The starting design was a 68-residue minibinder set against a putative restriction endonuclease domain-containing protein from Nocardioides. Its strands lay across a target helix, and its fifth strand met a strand of the target. All structures were predicted rather than measured, and computation alone decided whether a change helped binding, hurt it or left it alone.

Target sequence: MVELEVPPIERRRMSYAEWWALPEKPKSEWVDGEVVIVNVPPSLDHSDSGNGLRDALKSSLPGIKVYTDVPLRLPRNRVRRPDLMAFDHRPAGEPVEETPILVVEVLSRGTHTVDVLEKAPEYAEAGIGQFWIIDPEARTLDVYCLTDSRWEPLLRLDDFARSGEVVVADHGTVRLELGQVLGG

Starting sequence: MKLKEIVKEIKKYFDDEEVLDAKAKGNIIFIQFEDFILIYNPKTGIAITVSDDGIELLNLPPHKLEEE

Folding the sequences together gives this model.
């Protein structure tokens, strides 16, 4: 039998004000009265993928604004920090309270499955139009579109299907090549 | 519903493939199939598959998991 891994996520009760006053590192999020601290160290692959996708978005979508790890206010009393989020303008608020065009999560070893399970419905409830998931270990990009409050697949890139395009609503078409997205 | 009942319903979405193991941790259900693990939140219906090919996000019916 394969043992199931649970990511090393620390959770404890904390008011919003206490959470907001914490140092920027380690990265933490606030979920309805709990701070969620991710204790997994950053990796080169995670950073390369974030940078690679940011570059692809900016080159394909003139005027797009891409923000990294910026706190985003979501419905039901929670603040997340997506690896990337995109807007067609500079949003207002700290934390940001406007809905991004899309959010990106770059999976890390040991945290990826529970994060996706928790965040996917939260991003859907917020009305975020697309949810992009990069798995540097598996070397994949998966793009989901929000349709009737559900995440429907739009595109998957992997080592066998290395390039493609995604229409991002009224903002244009993003051309994607897996090597660029993964940064190598 | 009890864990076994939920597993029986959920496996129907995978051609009734053999379930090798299943357990719950909190409100999250883990179901081991031969080639992948399904990690499923019965409250929301959101699930992911985890395999050598990475993950895939999918939508399944929600169910209420009862305490044993």
């Amino acid at each position: 039998m394969v043992e199931l891994e649970v990511p090393p996520i620390e959770r404890r009760r904390m008011s919003y004000a206490e959470w907001w006053a914490l140092p920027e590192k380690p990265k933490s999020e606030w979920v309805d009265g709990e701070v969620v601290i991710v204790n997994v160290p950053p990796s080169l692959d995670h950073s390369d993928s974030g940078n690679g996708l940011r570059d692809a978005l900016k080159s394909s979508l003139p005027g797009i604004k891409v923000y990294t790890d910026v706190p985003l206010r979501l419905p039901r009393n929670r603040v997340r920090r997506p690896d990337l989020m995109a807007f067609d303008h500079r949003p207002a608020g700290e934390p940001v309270e406007e809905t991004p065009i899309l959010v990106v999560e770059v999976l890390s070893r040991g945290t990826h499955t529970v994060d996706v399970l928790e965040k996917a419905p939260e991003y859907a409830e917020a009305g975020i139009g697309q949810f992009w998931i990069i798995d540097p270990e598996a070397r994949t990009l998966d793009v989901y579109c929000l349709t009737d409050s559900r995440w429907e697949p739009l595109l998957r890139l992997d080592d066998f299907a290395r390039s493609g395009e995604v229409v991002v609503a009224d903002h244009g078409t993003v051309r994607l090549e897996l090597g660029q997205v993964l940064g190598g | 519903m009890k864990l076994k009942e939920i597993v029986k319903e959920i496996k129907k979405y995978f051609d009734d493939e053999e379930v090798l193991d299943a357990k719950a941790k909190g409100n999250i259900i883990f179901i081991q199939f031969e080639d992948f693990i399904l990690i499923y939140n019965p409250k929301t219906g959101i699930a992911i598959t985890v395999s050598d090919d990475g993950i895939e996000l999918l939508n399944l019916p929600p169910h209420k998991l009862e305490e044993e």

The binder's I28, I39, I46 and I48 covered the target's helical T113, L117 and P121. On the fifth strand, I55 touched L107, V116 and I133, L57 lay against Y144 and W151, and N59 met R150. Hydrogen bonds involving the backbone linked D53 to R156, L57 to Y144 and N59 to W151. The binder's first three strands also touched the target's M1, L4 and V6. Throughout, residues numbered above 100 are the target's, and the others are the binder's unless stated.

Round one introduced V50R on the fourth strand and was expected to enhance affinity. Valine had scarcely reached T113, whereas arginine packed against it, and I46 gained a contact with L117. The longer side chain probably bridged a gap. This design became the baseline, the best so far and the parent of the next variant.

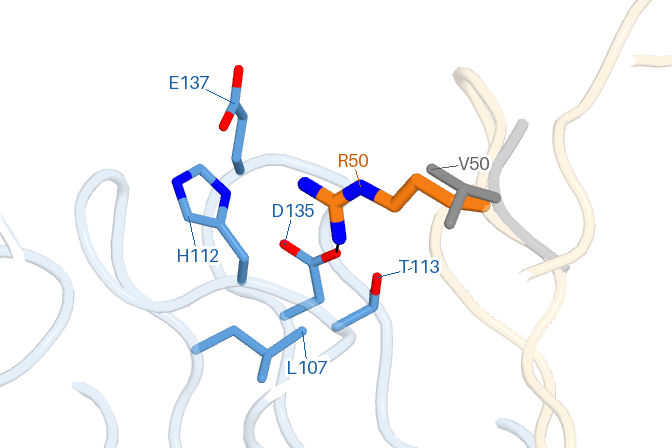
V50R near target H112 and T113, with the old side chain in gray, the new one in orange and target residues in blue. The close-ups each come from a single predicted structure, whose polar contacts are dashed; only those that persist from model to model count as bonds in the text.

Round two combined I46Q, L57Y and N59W, and the modelled interaction became far weaker. No reliable pose emerged. I46 had covered L117, A120 and P121, a nonpolar patch probably ill suited to glutamine, while positions 57 and 59 took on bulky rings beside Y144, R150 and W151. Any of the three could have been responsible, and the baseline stood.

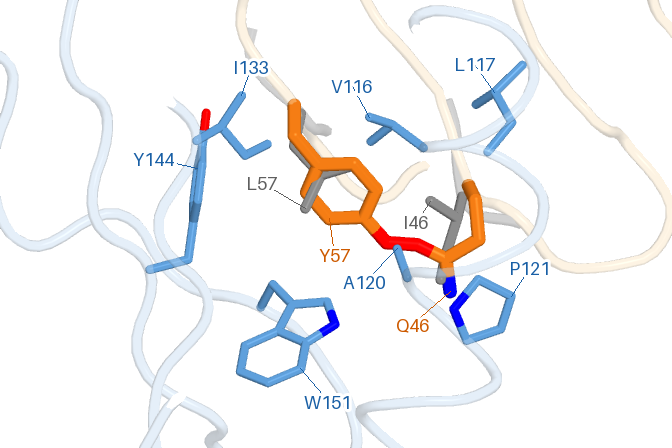
L57Y and I46Q with target L117, A120, P121, Y144 and W151.

In round three, I39P on the third strand made the design less likely to bind, by the model. Proline kept isoleucine's contact with T113 and added L117, and R50 hydrogen-bonded to H112. However, I46 left L117 and I55 lost a backbone hydrogen bond to R156. Proline has no backbone NH and may have distorted the sheet. It was discarded.

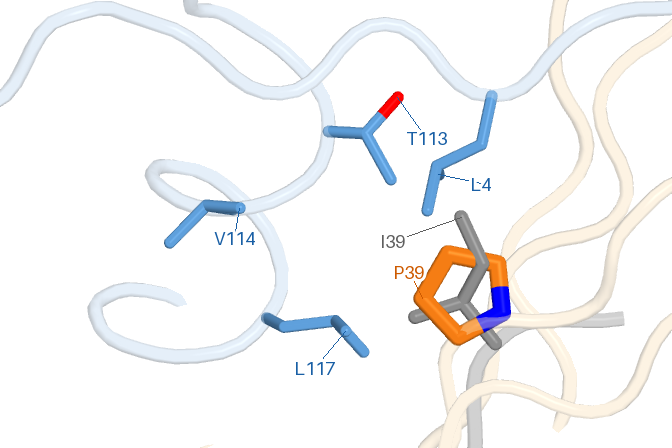
I39P beside target T113, V114 and L117.

Round four paired I48A with L57E and was expected to reduce affinity sharply. I48, on the fourth strand, had covered T113, V116 and L117, and L57 had rested on Y144 and W151. The variant could not be placed with confidence. Shrinking one hydrophobic side chain and charging another plausibly undermined the interface, and neither replacement was kept.

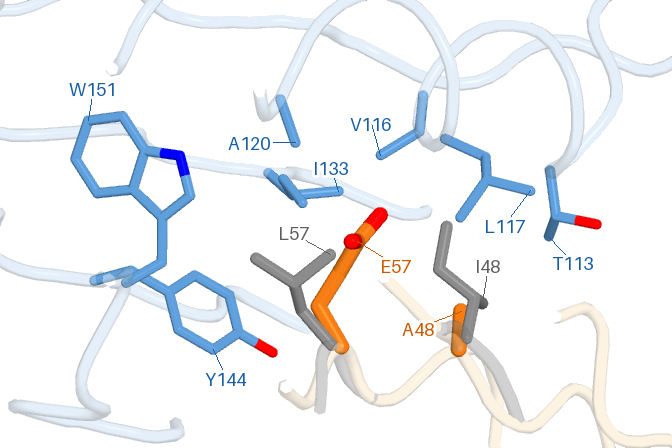
L57E and I48A laid onto the earlier design's pose, near target V116, L117, Y144 and W151.

With I55N, E56Q and N59S, all on the fifth strand, the modelled interaction weakened in round five. Asparagine hydrogen-bonded to H112 but gave up isoleucine's packing on L107 and I133 and its backbone bond to R156. Q56 reached R156, and S59 preserved the old contacts while adding a backbone bond to R150. Lost nonpolar packing at 55 seemed the likeliest cause, although it was not isolated. The baseline remained.

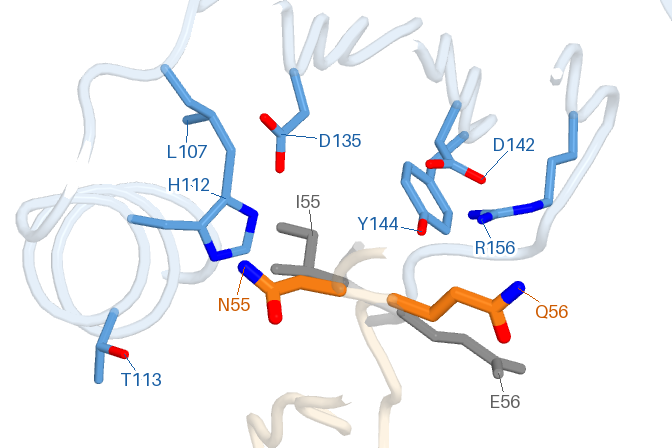
I55N and E56Q with target L107, H112, Y144 and R156.

Round six brought Y40R and E56R, and the design was more likely to bind, by the model. Position 40, on the third strand, only grazed L117 before and after. E56 had hardly touched Y144, whereas R56 packed against R156 despite their like charges. Arginines can stack through their flat ends, but the contacts did not clearly explain the gain. Elsewhere, I55 gained V116 and L57 gained I133, while the I46–L117 contact and the I55–R156 bond disappeared. Both replacements entered the baseline.

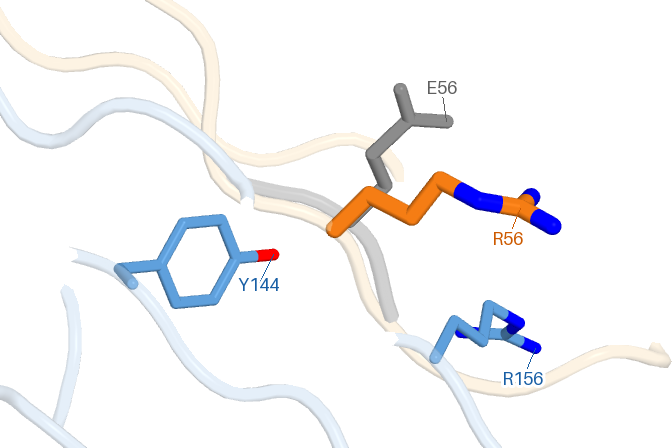
E56R beside target Y144 and R156.

R50S and L57F, in round seven, were expected to reduce affinity greatly. Serine lost the hydrogen bond that R50 by then made to T113. Phenylalanine kept leucine's contacts and added V116 and A120, yet I48 lost T113 and N59 lost its bond to W151. The ring may have displaced its neighbors, or the missing arginine may have mattered more. Both were dropped.

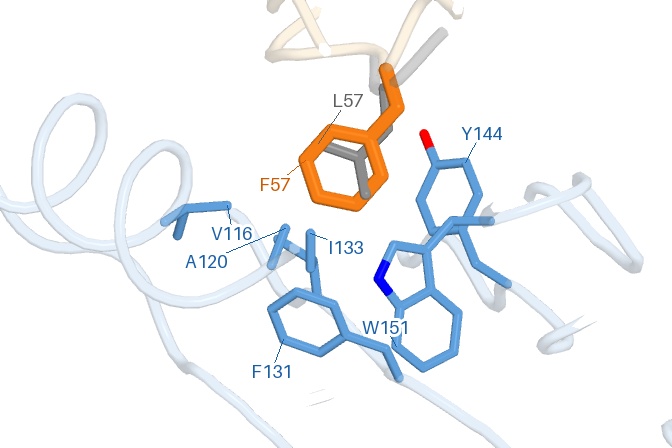
L57F among target V116, A120, F131, I133, Y144 and W151.

Round eight combined F30Y, I46F and H63L, and the modelled interaction grew stronger. On the second strand, Y30 reached the target's L4, where phenylalanine had lacked a steady contact. F46 retained A120 and P121 and extended to R150 and W151, surfaces well suited to an aromatic ring. Loop position 63 made no lasting contact either way. I39 gained L117, I55 regained its R156 bond but left V116, and L57 exchanged I133 for A120. F46 was a plausible contributor, though not tested alone, and all three joined the baseline.

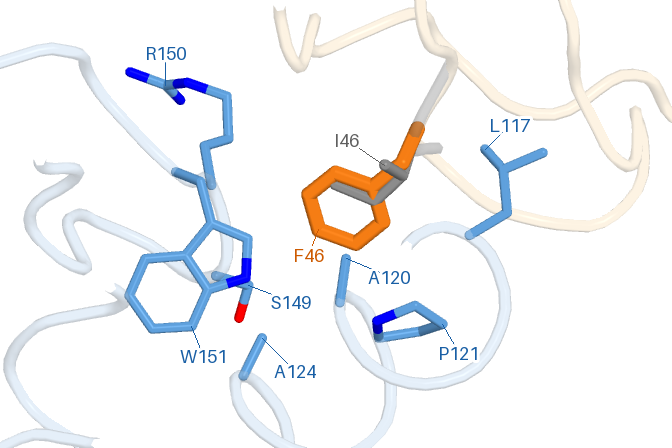
I46F with target A120, P121, R150 and W151.

Round nine's F46M and I48F left the design less likely to bind, by the model. Methionine lost R150, while F48 added A120 and I133 to isoleucine's contacts. I39 slipped off L117 and L57 off A120, suggesting that the ring at 48 intruded on its neighbors. The baseline was retained.

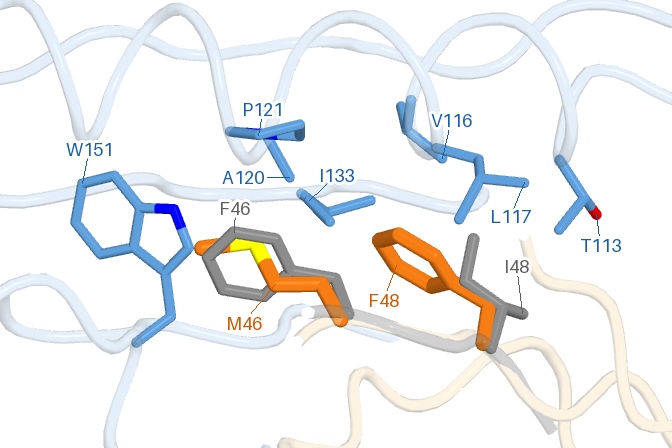
F46M and I48F near target L117, A120, P121, I133 and W151.

In round ten, I37L, I39L and D53Y left expected affinity about the same. Position 37, on the third strand, stayed clear of the target, and L39 held T113 but lost L117. In its loop, Y53 kept aspartate's bond to R156, which used the backbone. New contacts from I28 to V114 and I55 to V116 may have offset Y30's loss of the target's L4. Nothing was carried forward.

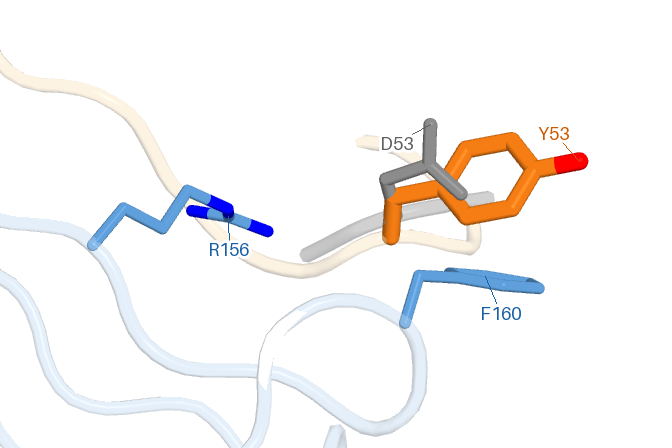
D53Y near target R156 and F160.

I39L and L57I made little difference to the modelled interaction in round eleven. L39 traded L117 for V114. I57 kept F131, Y144, W151 and the backbone bond, exchanging A120 for V116 and I133, so an aliphatic side chain of equal size appeared to fit. Gains and losses elsewhere seemed to balance, and the baseline stayed.

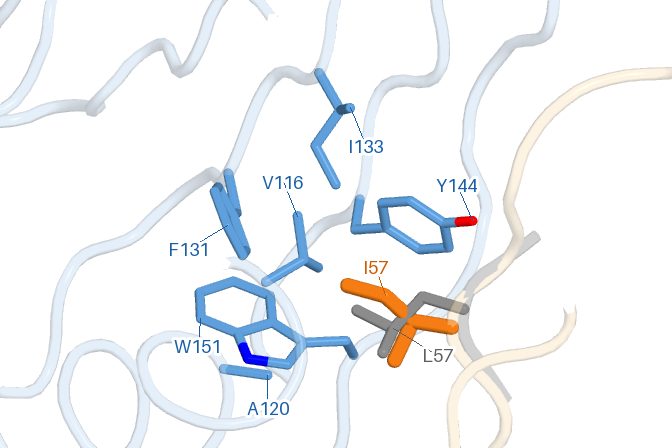
L57I among target V116, F131, I133, Y144 and W151.

Round twelve introduced I48M, R56E and L57Y, and the design became far less likely to bind, by the model. The pose shifted. M48 lost V116, and E56 made no steady contact, although its charge complemented R156. Y57 touched only I133 and Y144 and lost the backbone bond, while F46 moved from P121 toward V116, I133 and Y144. Tyrosine may have been too bulky for leucine's place. The variant was set aside.

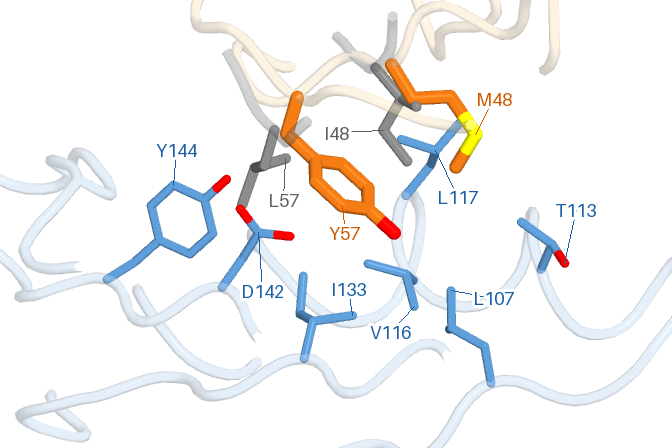
L57Y and I48M with target T113, V116, L117, I133 and Y144.

The loop replacements D52K and D53Y, in round thirteen, were expected to leave affinity essentially unchanged. Position 52 had no stable contact with either side chain. Y53 kept the backbone bond to R156 and reached F160, without evident benefit. Neither was adopted.

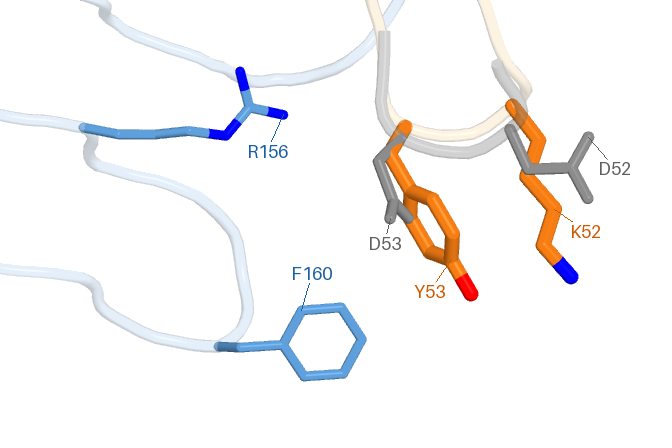
D53Y and D52K, with target R156 and F160.

In round fourteen, A47G, R56I and L57F made the modelled interaction much weaker. Position 47 still only brushed L117, though glycine could have loosened the fourth strand. I56 largely lost arginine's packing on R156. F57 kept its backbone bond and gained V116 but left F131 and W151, again suggesting a poor fit for a ring. The baseline held.

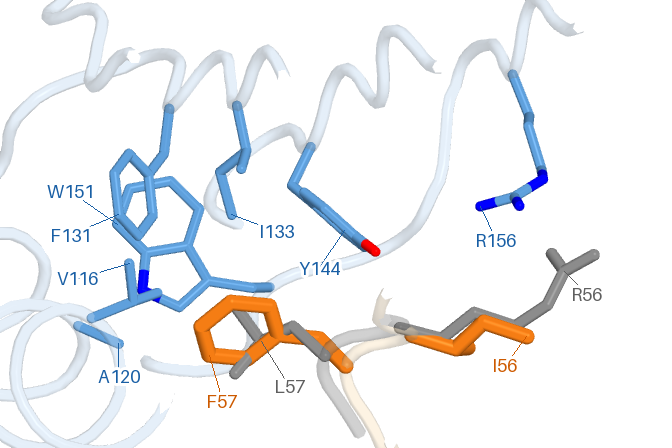
L57F and R56I near target V116, F131, Y144, W151 and R156.

After K64D in round fifteen, the design was about as likely to bind as before, by the model. Neither side chain at this loop position engaged the target, which probably explained the indifference to charge reversal. K64 was retained.

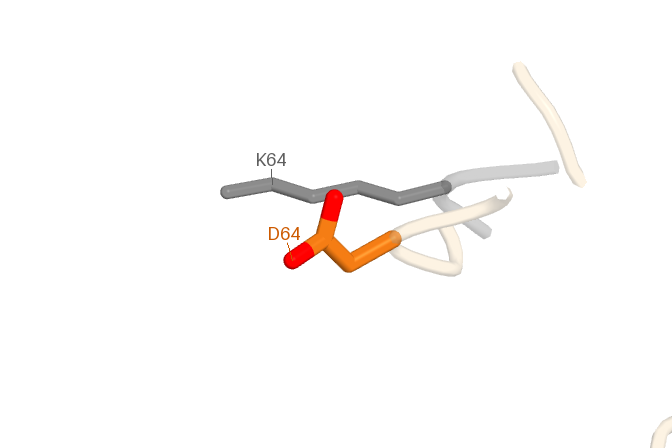
K64D, with no target residue close enough to be drawn.

Round sixteen tested I39L alone, and expected affinity hardly moved. Leucine kept T113 and lost L117, while I28 gained V114 and I55 gained V116, an apparently even exchange. The baseline kept isoleucine.

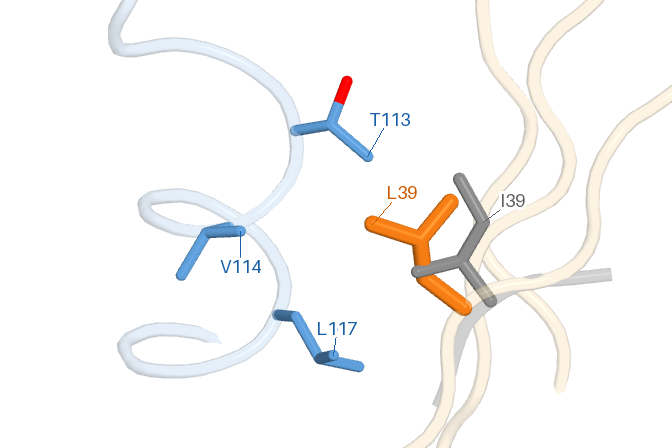
I39L beside target T113, V114 and L117.

The best design overall came from round eight and carried F30Y, Y40R, I46F, V50R, E56R and H63L. Its interface was predicted with confidence, and it was expected to bind far more strongly than the start.

Final sequence: MKLKEIVKEIKKYFDDEEVLDAKAKGNIIYIQFEDFILIRNPKTGFAITRSDDGIRLLNLPPLKLEEE

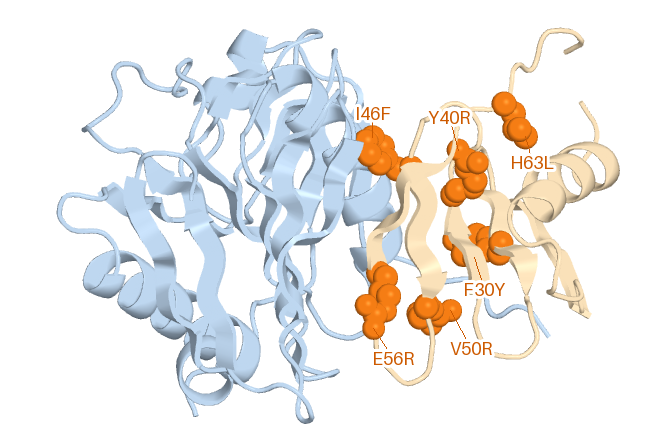
The final complex, with the target in pale blue, the binder in pale orange and side chains that differ from the start as orange spheres.

For this target, the predictions favored nonpolar coverage of the helix from T113 to P121, with isoleucine or leucine at binder position 39, isoleucine at 48 and phenylalanine at 46, which also reached R150 and W151. Along the fifth strand, they favored a hydrophobic residue at 55 and leucine or isoleucine at 57, with hydrogen bonds involving the backbone to Y144, W151 and R156. Arginine at 50 was the only gain traced to a single replacement, while arginines at 40 and 56 and tyrosine at 30 were favored within combinations. Loop positions 52, 53 and 64 tolerated the changes tried.

The predictions argued against proline at 39 and, from combined replacements only, against polar residues at 46 or 55, a smaller or bulkier residue at 48, and charge or an aromatic ring at 57. Extra contacts did not reliably strengthen predicted binding when neighboring residues lost theirs.